# Editing a minibinder against a putative bacteriophage protein

The target, a putative bacteriophage protein from Acetobacteraceae: MPMLDVSDLLDDPDFCQTIVVTRMQDGTDGRGEATVEKTTFEFHGVVVPITSQELLRLPDAERLSGGISLYSRFNLLAGDGALSADEIIANNKTYTVVSVDDWGAFGAGFSVARCALLALQNED

The starting binder, 66 residues long: SLYEENLRFFEDVAERVRGHPKAPKDMPLIIAIFKANAPGASPKKVEKIFRRLMRKVRPIIEKYLN

Co-folded model of the target and the binder:
């Protein structure tokens, strides 16, 4: 019988694009001074712009205007007091992860990250 | 347009499935894939994407809506 799990579509290169993520980790050097380590990952995901109607139902709507929803199996971090939020690059734009809804990311499911567009210095 | 008609079809299925307490929550991913890949594509490509996604949607329809 066919499975009703659609998460394997996230393995299809025809439907997904490559997403680059930068994860920052706070630490200390051997002298006790604060440091930031950057780690880069690549994964595949589906990117959809956040619509105005979706914003009505989301916290942080002002921050998420112009942002994206990112569907993937990758465990993105929205951050907390100890961890910085992941930064992602999609479609030549940089976003920060605001929230993650995990719909079974470690099994046959996926997660949805709401990502805010980082302010661009170069206005066209 | 073919894109808009097919998107409405998927959105209608998602709305009807949402009324079933045991229905899978997979339709949002299917809609996201369609929204990410079909706009700006040729009508032939839109139909091909739609048929590929229908392989996942048809069992959902048969199990939960019929």
């Amino acid at each position: 019988m066919p499975m009703l799990d659609v998460s394997d579509l996230l393995d299809d290169p025809d439907f997904c694009q490559t997403i680059v993520v930068t994860r920052m980790q706070d630490g200390t050097d051997g002298r006790g001074e604060a440091t930031v380590e950057k780690t880069t990952f690549e994964f595949h995901g589906v990117v959809v712009p956040i619509t105005s109607q979706e914003l009505l139902r989301l916290p942080d709507a002002e921050r998420l205007s112009g942002g994206i929803s990112l569907y993937s199996r990758f465990n993105l971090l929205a951050g907390d007091g100890a961890l910085s939020a992941d930064e992602i690059i999609a479609n030549n734009k940089t976003y920060t992860v605001v929230s993650v809804d995990d719909w079974g990311a470690f099994g046959a499911g996926f997660s949805v990250a709401r990502c805010a567009l980082l302010a661009l210095q170069n206005e066209d | 347009s073919l894109y808009e008609e097919n998107l409405r079809f998927f959105e209608d299925v998602a709305e009807r499935v949402r009324g079933h307490p045991k229905a899978p929550k997979d339709m949002p991913l299917i809609i996201a894939i369609f929204k990410a890949n079909a706009p700006g594509a040729s009508p032939k490509k839109v139909e091909k994407i739609f048929r590929r996604l229908m392989r996942k949607v048809r069992p959902i329809i048969e199990k939960y809506l019929n």

The binder's second and third helices face a largely hydrophobic site. It includes target V6, L9, L10, W103 and F106 in helices, V46, V48 and Y71 in strands, and L4, F15 and F110 in loops, with acidic D8, D12 and D14 alongside. All structures and binding outcomes here are predictions, and none has been tested experimentally. Each step edits the binder, starting from the best design so far.

## Step 1: A32→Y and K35→Y

Binder A32 touches target Y71, and binder K35 touches target V48. Are two tyrosines predicted to enhance affinity, reduce it or leave it alone?

They reduce it greatly. The variant cannot be placed reliably, so its contacts are unknown. One possibility is that a ring cannot fit where alanine sat.

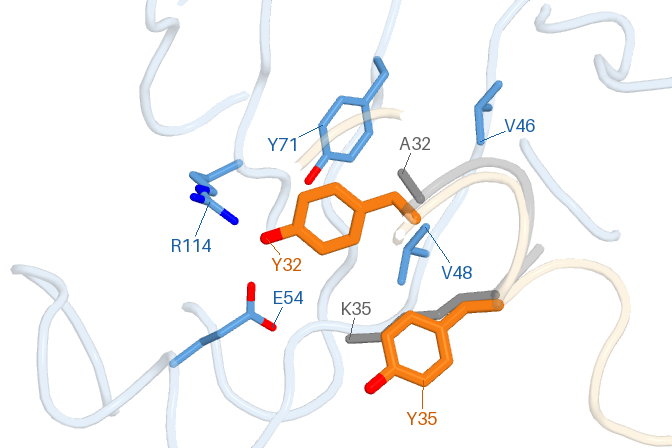
A32→Y and K35→Y (old side chains gray, new orange) laid onto the earlier pose, near target V48 and Y71 (blue). These views use one predicted model apiece and draw its polar contacts as dashes; the text counts only contacts that most of the models share.

## Step 2: N37→Y and I60→V

Binder N37 rests against target F15 and hydrogen-bonds to its backbone, while binder I60 only grazes target L4. Do these edits tend to improve or spoil predicted binding?

They tend to spoil it. No dependable pose emerges, but tyrosine may be unable to replace the short amide's backbone bond.

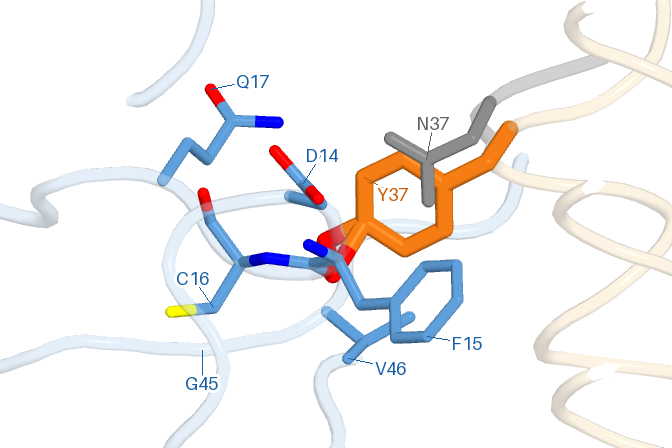
N37→Y near target D14, F15 and C16.

## Step 3: D26→V, I33→L, K35→Q and R52→M

Binder D26 touches target V6, I33 meets target L9, F15 and V46, and K35 meets target V48. Binder R52 lies against target F15 and forms salt bridges with D12 and D14. Does the variant retain less predicted affinity than the best design so far?

Yes, it retains less, and its placement is uncertain. Methionine cannot form salt bridges, though any of the edits could be responsible.

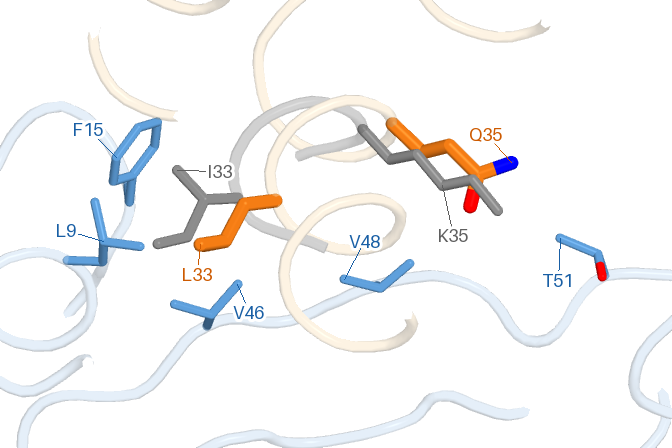
I33→L and K35→Q near target L9, F15, V46 and V48.

## Step 4: K25→L and I33→V

Binder K25 leans on target W103, and binder I33 sits among target L9, F15 and V46. How is the computed favourability of binding affected?

It goes up, and both edits are carried forward. L25 touches target A108 as well as W103, V33 keeps isoleucine's partners, and binder L29 gains target L9. Leucine plausibly suits this nonpolar patch better than charged lysine, although neither edit is tried alone.

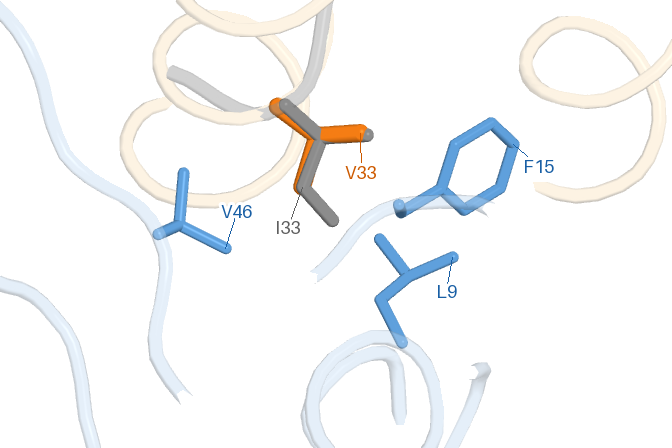
I33→V with target L9, F15 and V46.

## Step 5: L29→W and L53→M

Binder L29 nestles among target V6, L9, L10, Y71 and F110, and binder L53 touches target L9. True or false: these edits are predicted to favor binding?

False; they strongly disfavor it. The model finds no convincing arrangement, perhaps because tryptophan overfills the space that leucine occupies.

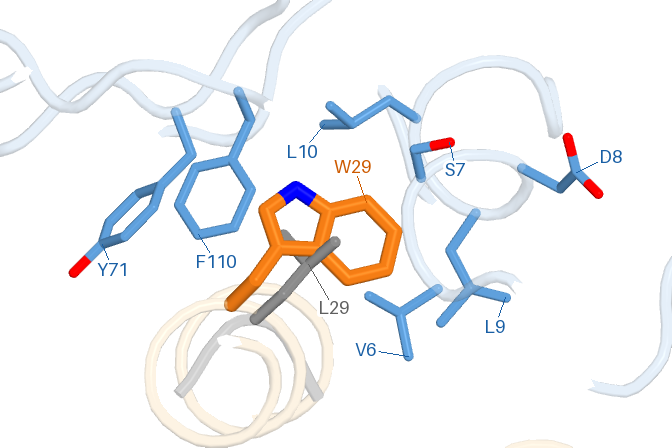
L29→W among target V6, L9, L10, Y71 and F110.

## Step 6: L53→A and I60→Y

Binder L53 contacts target L9, while binder I60 just brushes target L4. Do these edits cost anything in predicted binding?

Yes, a great deal is lost, and the pose is unresolved. Alanine may leave a gap beside target L9, or tyrosine may crowd the interface edge.

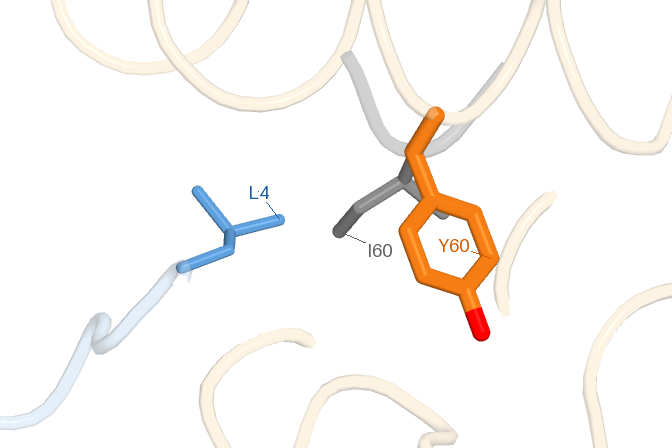
I60→Y laid onto the earlier pose, beside target L4.

## Step 7: L25→M, P28→M, V33→T and P59→K

Binder L25 touches target W103 and A108, P28 touches target W103, V33 meets target L9, F15 and V46, and P59 skims target L4. Is this set predicted to be affinity-enhancing, affinity-reducing or affinity-neutral?

It is affinity-enhancing, and all four edits are kept. M25 holds the same partners, M28 reaches target Y71 and F110, T33 retains only target F15, and K59 settles against target L4. Flexible methionine at 28 may fit well among the rings, and removing prolines may help the helices, but the contributions cannot be separated.

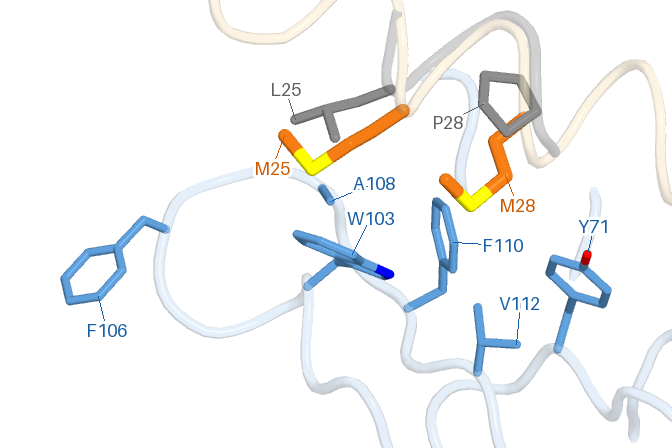
L25→M and P28→M near target Y71, W103, A108 and F110.

## Step 8: M28→E and L53→N

Binder M28 lies against target Y71 and F110, and binder L53 against target L9 and F15. Would these polar replacements improve or spoil modelled binding?

They tend to spoil it. E28 hydrogen-bonds to target Y71, touches W103 and forms a salt bridge with R114, but loses F110. N53 keeps only target F15. Elsewhere, binder T33 gains target L9 and V46, and binder K48 pairs with target D14. The new contacts probably fail to repay the cost of putting polar groups against hydrophobic surface.

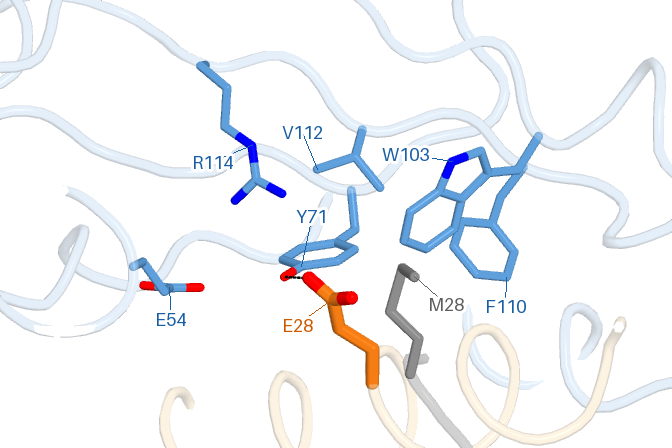
M28→E near target Y71, W103, F110 and R114.

## Step 9: A32→V and L53→K

Binder A32 faces target Y71, and binder L53 covers target L9 and F15. Is this variant expected to retain less affinity than the best design so far?

Yes, much less, and no trustworthy pose is found. Branched valine may crowd position 32, while lysine would bring a charge to a greasy patch.

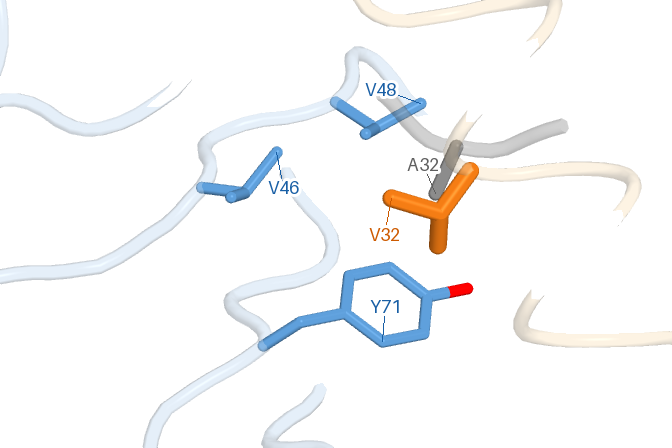
A32→V near target V46, V48 and Y71.

## Step 10: M25→L and K56→Y

Binder M25 touches target W103 and A108. Binder K56 touches target V6 and L9 and forms a salt bridge with D8. What happens to the computed favourability of binding?

It goes up, and both edits are carried forward. L25 keeps methionine's partners. Y56 gives up the salt bridge but spreads across target L4, D5, V6 and L9. The ring's broader coverage may outweigh an exposed charge pair, though leucine could also contribute.

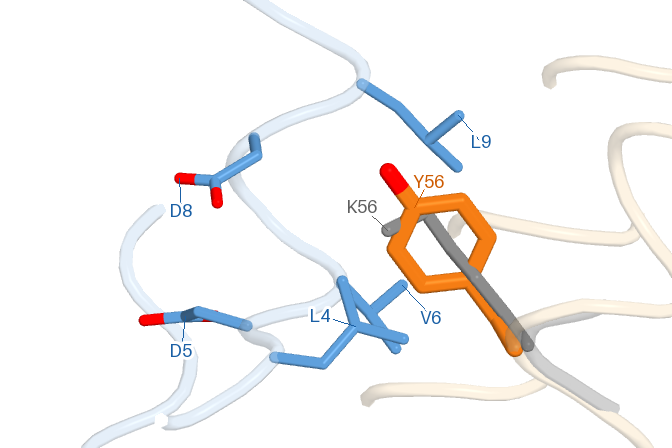
K56→Y with target L4, D5, V6, D8 and L9.

## Step 11: K22→T and R52→H

Binder K22 touches target G107. Binder R52 forms salt bridges with target D12 and D14 and rests on F15. True or false: the edits would favor modelled binding?

False; they would disfavor it. T22 still meets target G107, but H52 keeps only target F15. Binder M28 loses a contact with target W103, and binder L53 loses target F15. Shorter, mostly uncharged histidine is probably a poor partner for the aspartates.

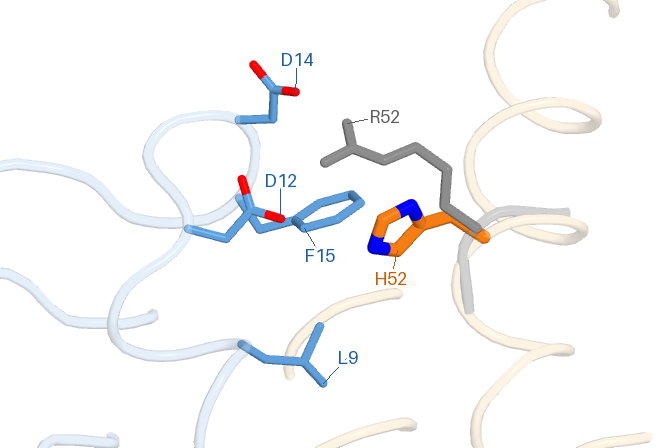
R52→H near target D12, D14 and F15.

## Step 12: D26→R and A32→M

Binder D26 contacts target V6, and binder A32 contacts target Y71. Is there any predicted cost to binding?

Yes, a large one. R26 still touches target V6, and M32 reaches target V48 as well as Y71, while binder K35 loses V48. As with tyrosine and valine, extra bulk at 32 may obstruct a close fit, though the charge reversal at 26 could also matter.

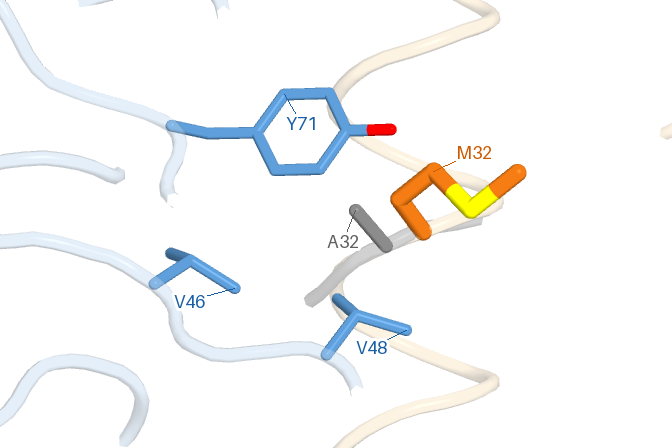
A32→M near target V46, V48 and Y71.

## Step 13: M28→L and K59→P

Binder M28 meets target Y71, W103 and F110, and binder K59 meets target L4. Is the predicted effect enhancing, reducing or neutral?

It is about neutral, so the best design so far stands. L28 keeps target Y71 and F110, P59 touches target M3 instead of L4, and binder K22 loses target G107. Leucine seems an adequate nonpolar substitute, and position 59 appears tolerant, unless the effects cancel.

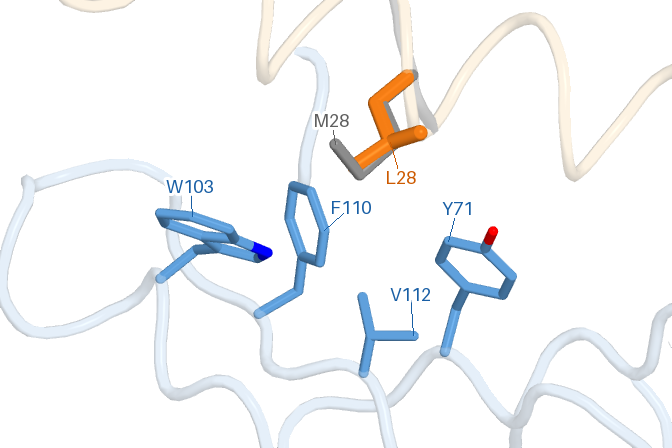
M28→L among target Y71, W103 and F110.

## Step 14: D26→E and L29→N

Binder D26 touches target V6, while binder L29 sits among target V6, L10, Y71 and F110. Do the edits tend to improve or spoil computed binding?

They spoil it badly, leaving the binder's position uncertain. Polar asparagine in such hydrophobic surroundings is a likelier cause than the conservative edit at 26.

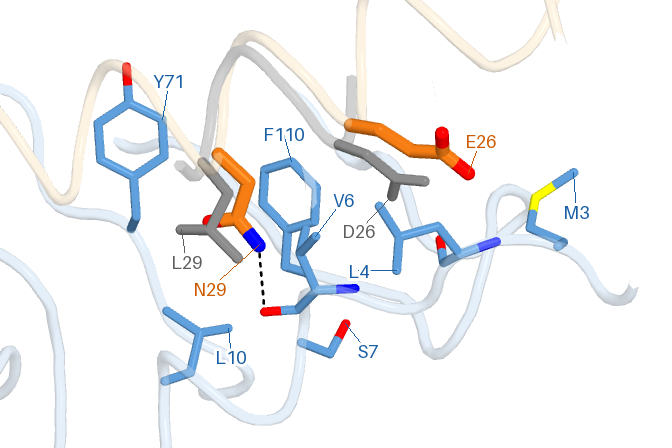
L29→N and D26→E near target V6, L10, Y71 and F110.

## Step 15: M28→Y and Y56→F

Binder M28 contacts target Y71, W103 and F110, and binder Y56 covers target L4, D5, V6 and L9. Does this variant retain less predicted affinity?

Yes, it retains less. Y28 touches only target W103, F56 keeps tyrosine's partners, and binder K59 loses target L4. A rigid ring may fit poorly at 28, although the missing hydroxyl at 56 cannot be ruled out.

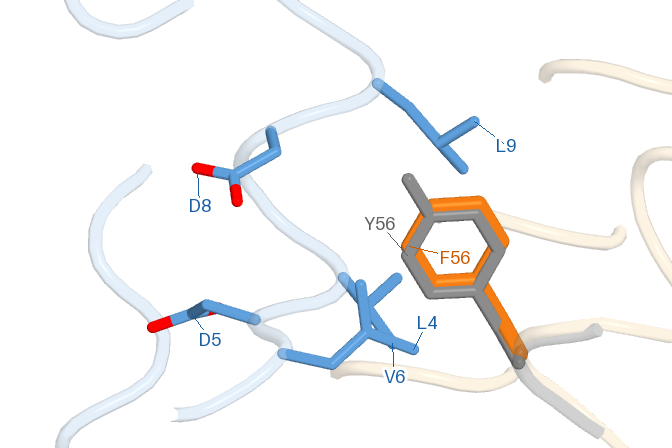
Y56→F with target L4, D5, V6 and L9.

## Step 16: D26→W, I30→L, T33→L and R52→N

Binder D26 and I30 touch target V6, and T33 touches target F15. Binder R52 also meets target F15 and pairs with D12 and D14. How does the modelled favourability of binding respond?

It falls sharply. W26 adds target L4 and a hydrogen bond to the backbone of target A108, L30 keeps target V6, and L33 adds target L9 and V46. N52 retains only target F15, and binder L53 loses target L9. The lost salt bridges may contribute, but the contacts alone do not explain so large a fall.

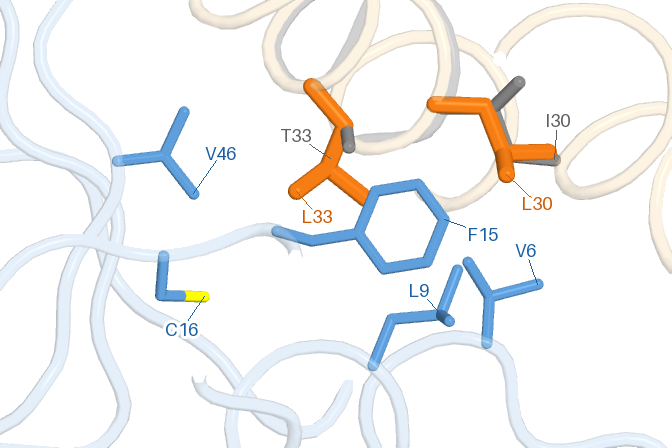
T33→L and I30→L near target V6, L9, F15 and V46.

## What this target wants from a binder

The best design overall comes from step 10: SLYEENLRFFEDVAERVRGHPKAPLDMMLIIATFKANAPGASPKKVEKIFRRLMRYVRKIIEKYLN

It carries K25→L, P28→M, I33→T, K56→Y and P59→K. Its interface is modelled with confidence, and it is predicted to bind far better than the starting design.

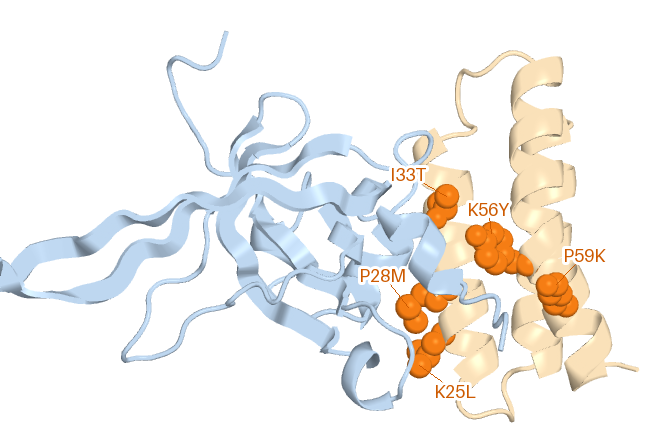
The final complex, with the target pale blue, the binder pale orange and side chains that differ from the start as orange spheres.

Because the edits come in groups, preferences at single positions remain inferences. The predictions favor a fitted hydrophobic centre: binder L29 against target V6, L10, Y71 and F110, and binder L53 against target L9 and F15. They favor leucine or methionine at binder positions 25 and 28, beside the target's aromatic rings, and tyrosine at 56 across target L4 to L9. Binder position 32 appears to need tiny alanine, while 33 accepts compact valine or threonine.

Among the polar contacts, the predictions favor keeping binder R52 beside target D12 and D14, and binder N37 at the backbone of target F15. They argue against bulk at binder positions 29 and 32, polar or charged replacements at 28, 29 and 53, and replacing D26, which changes only in variants that fare worse.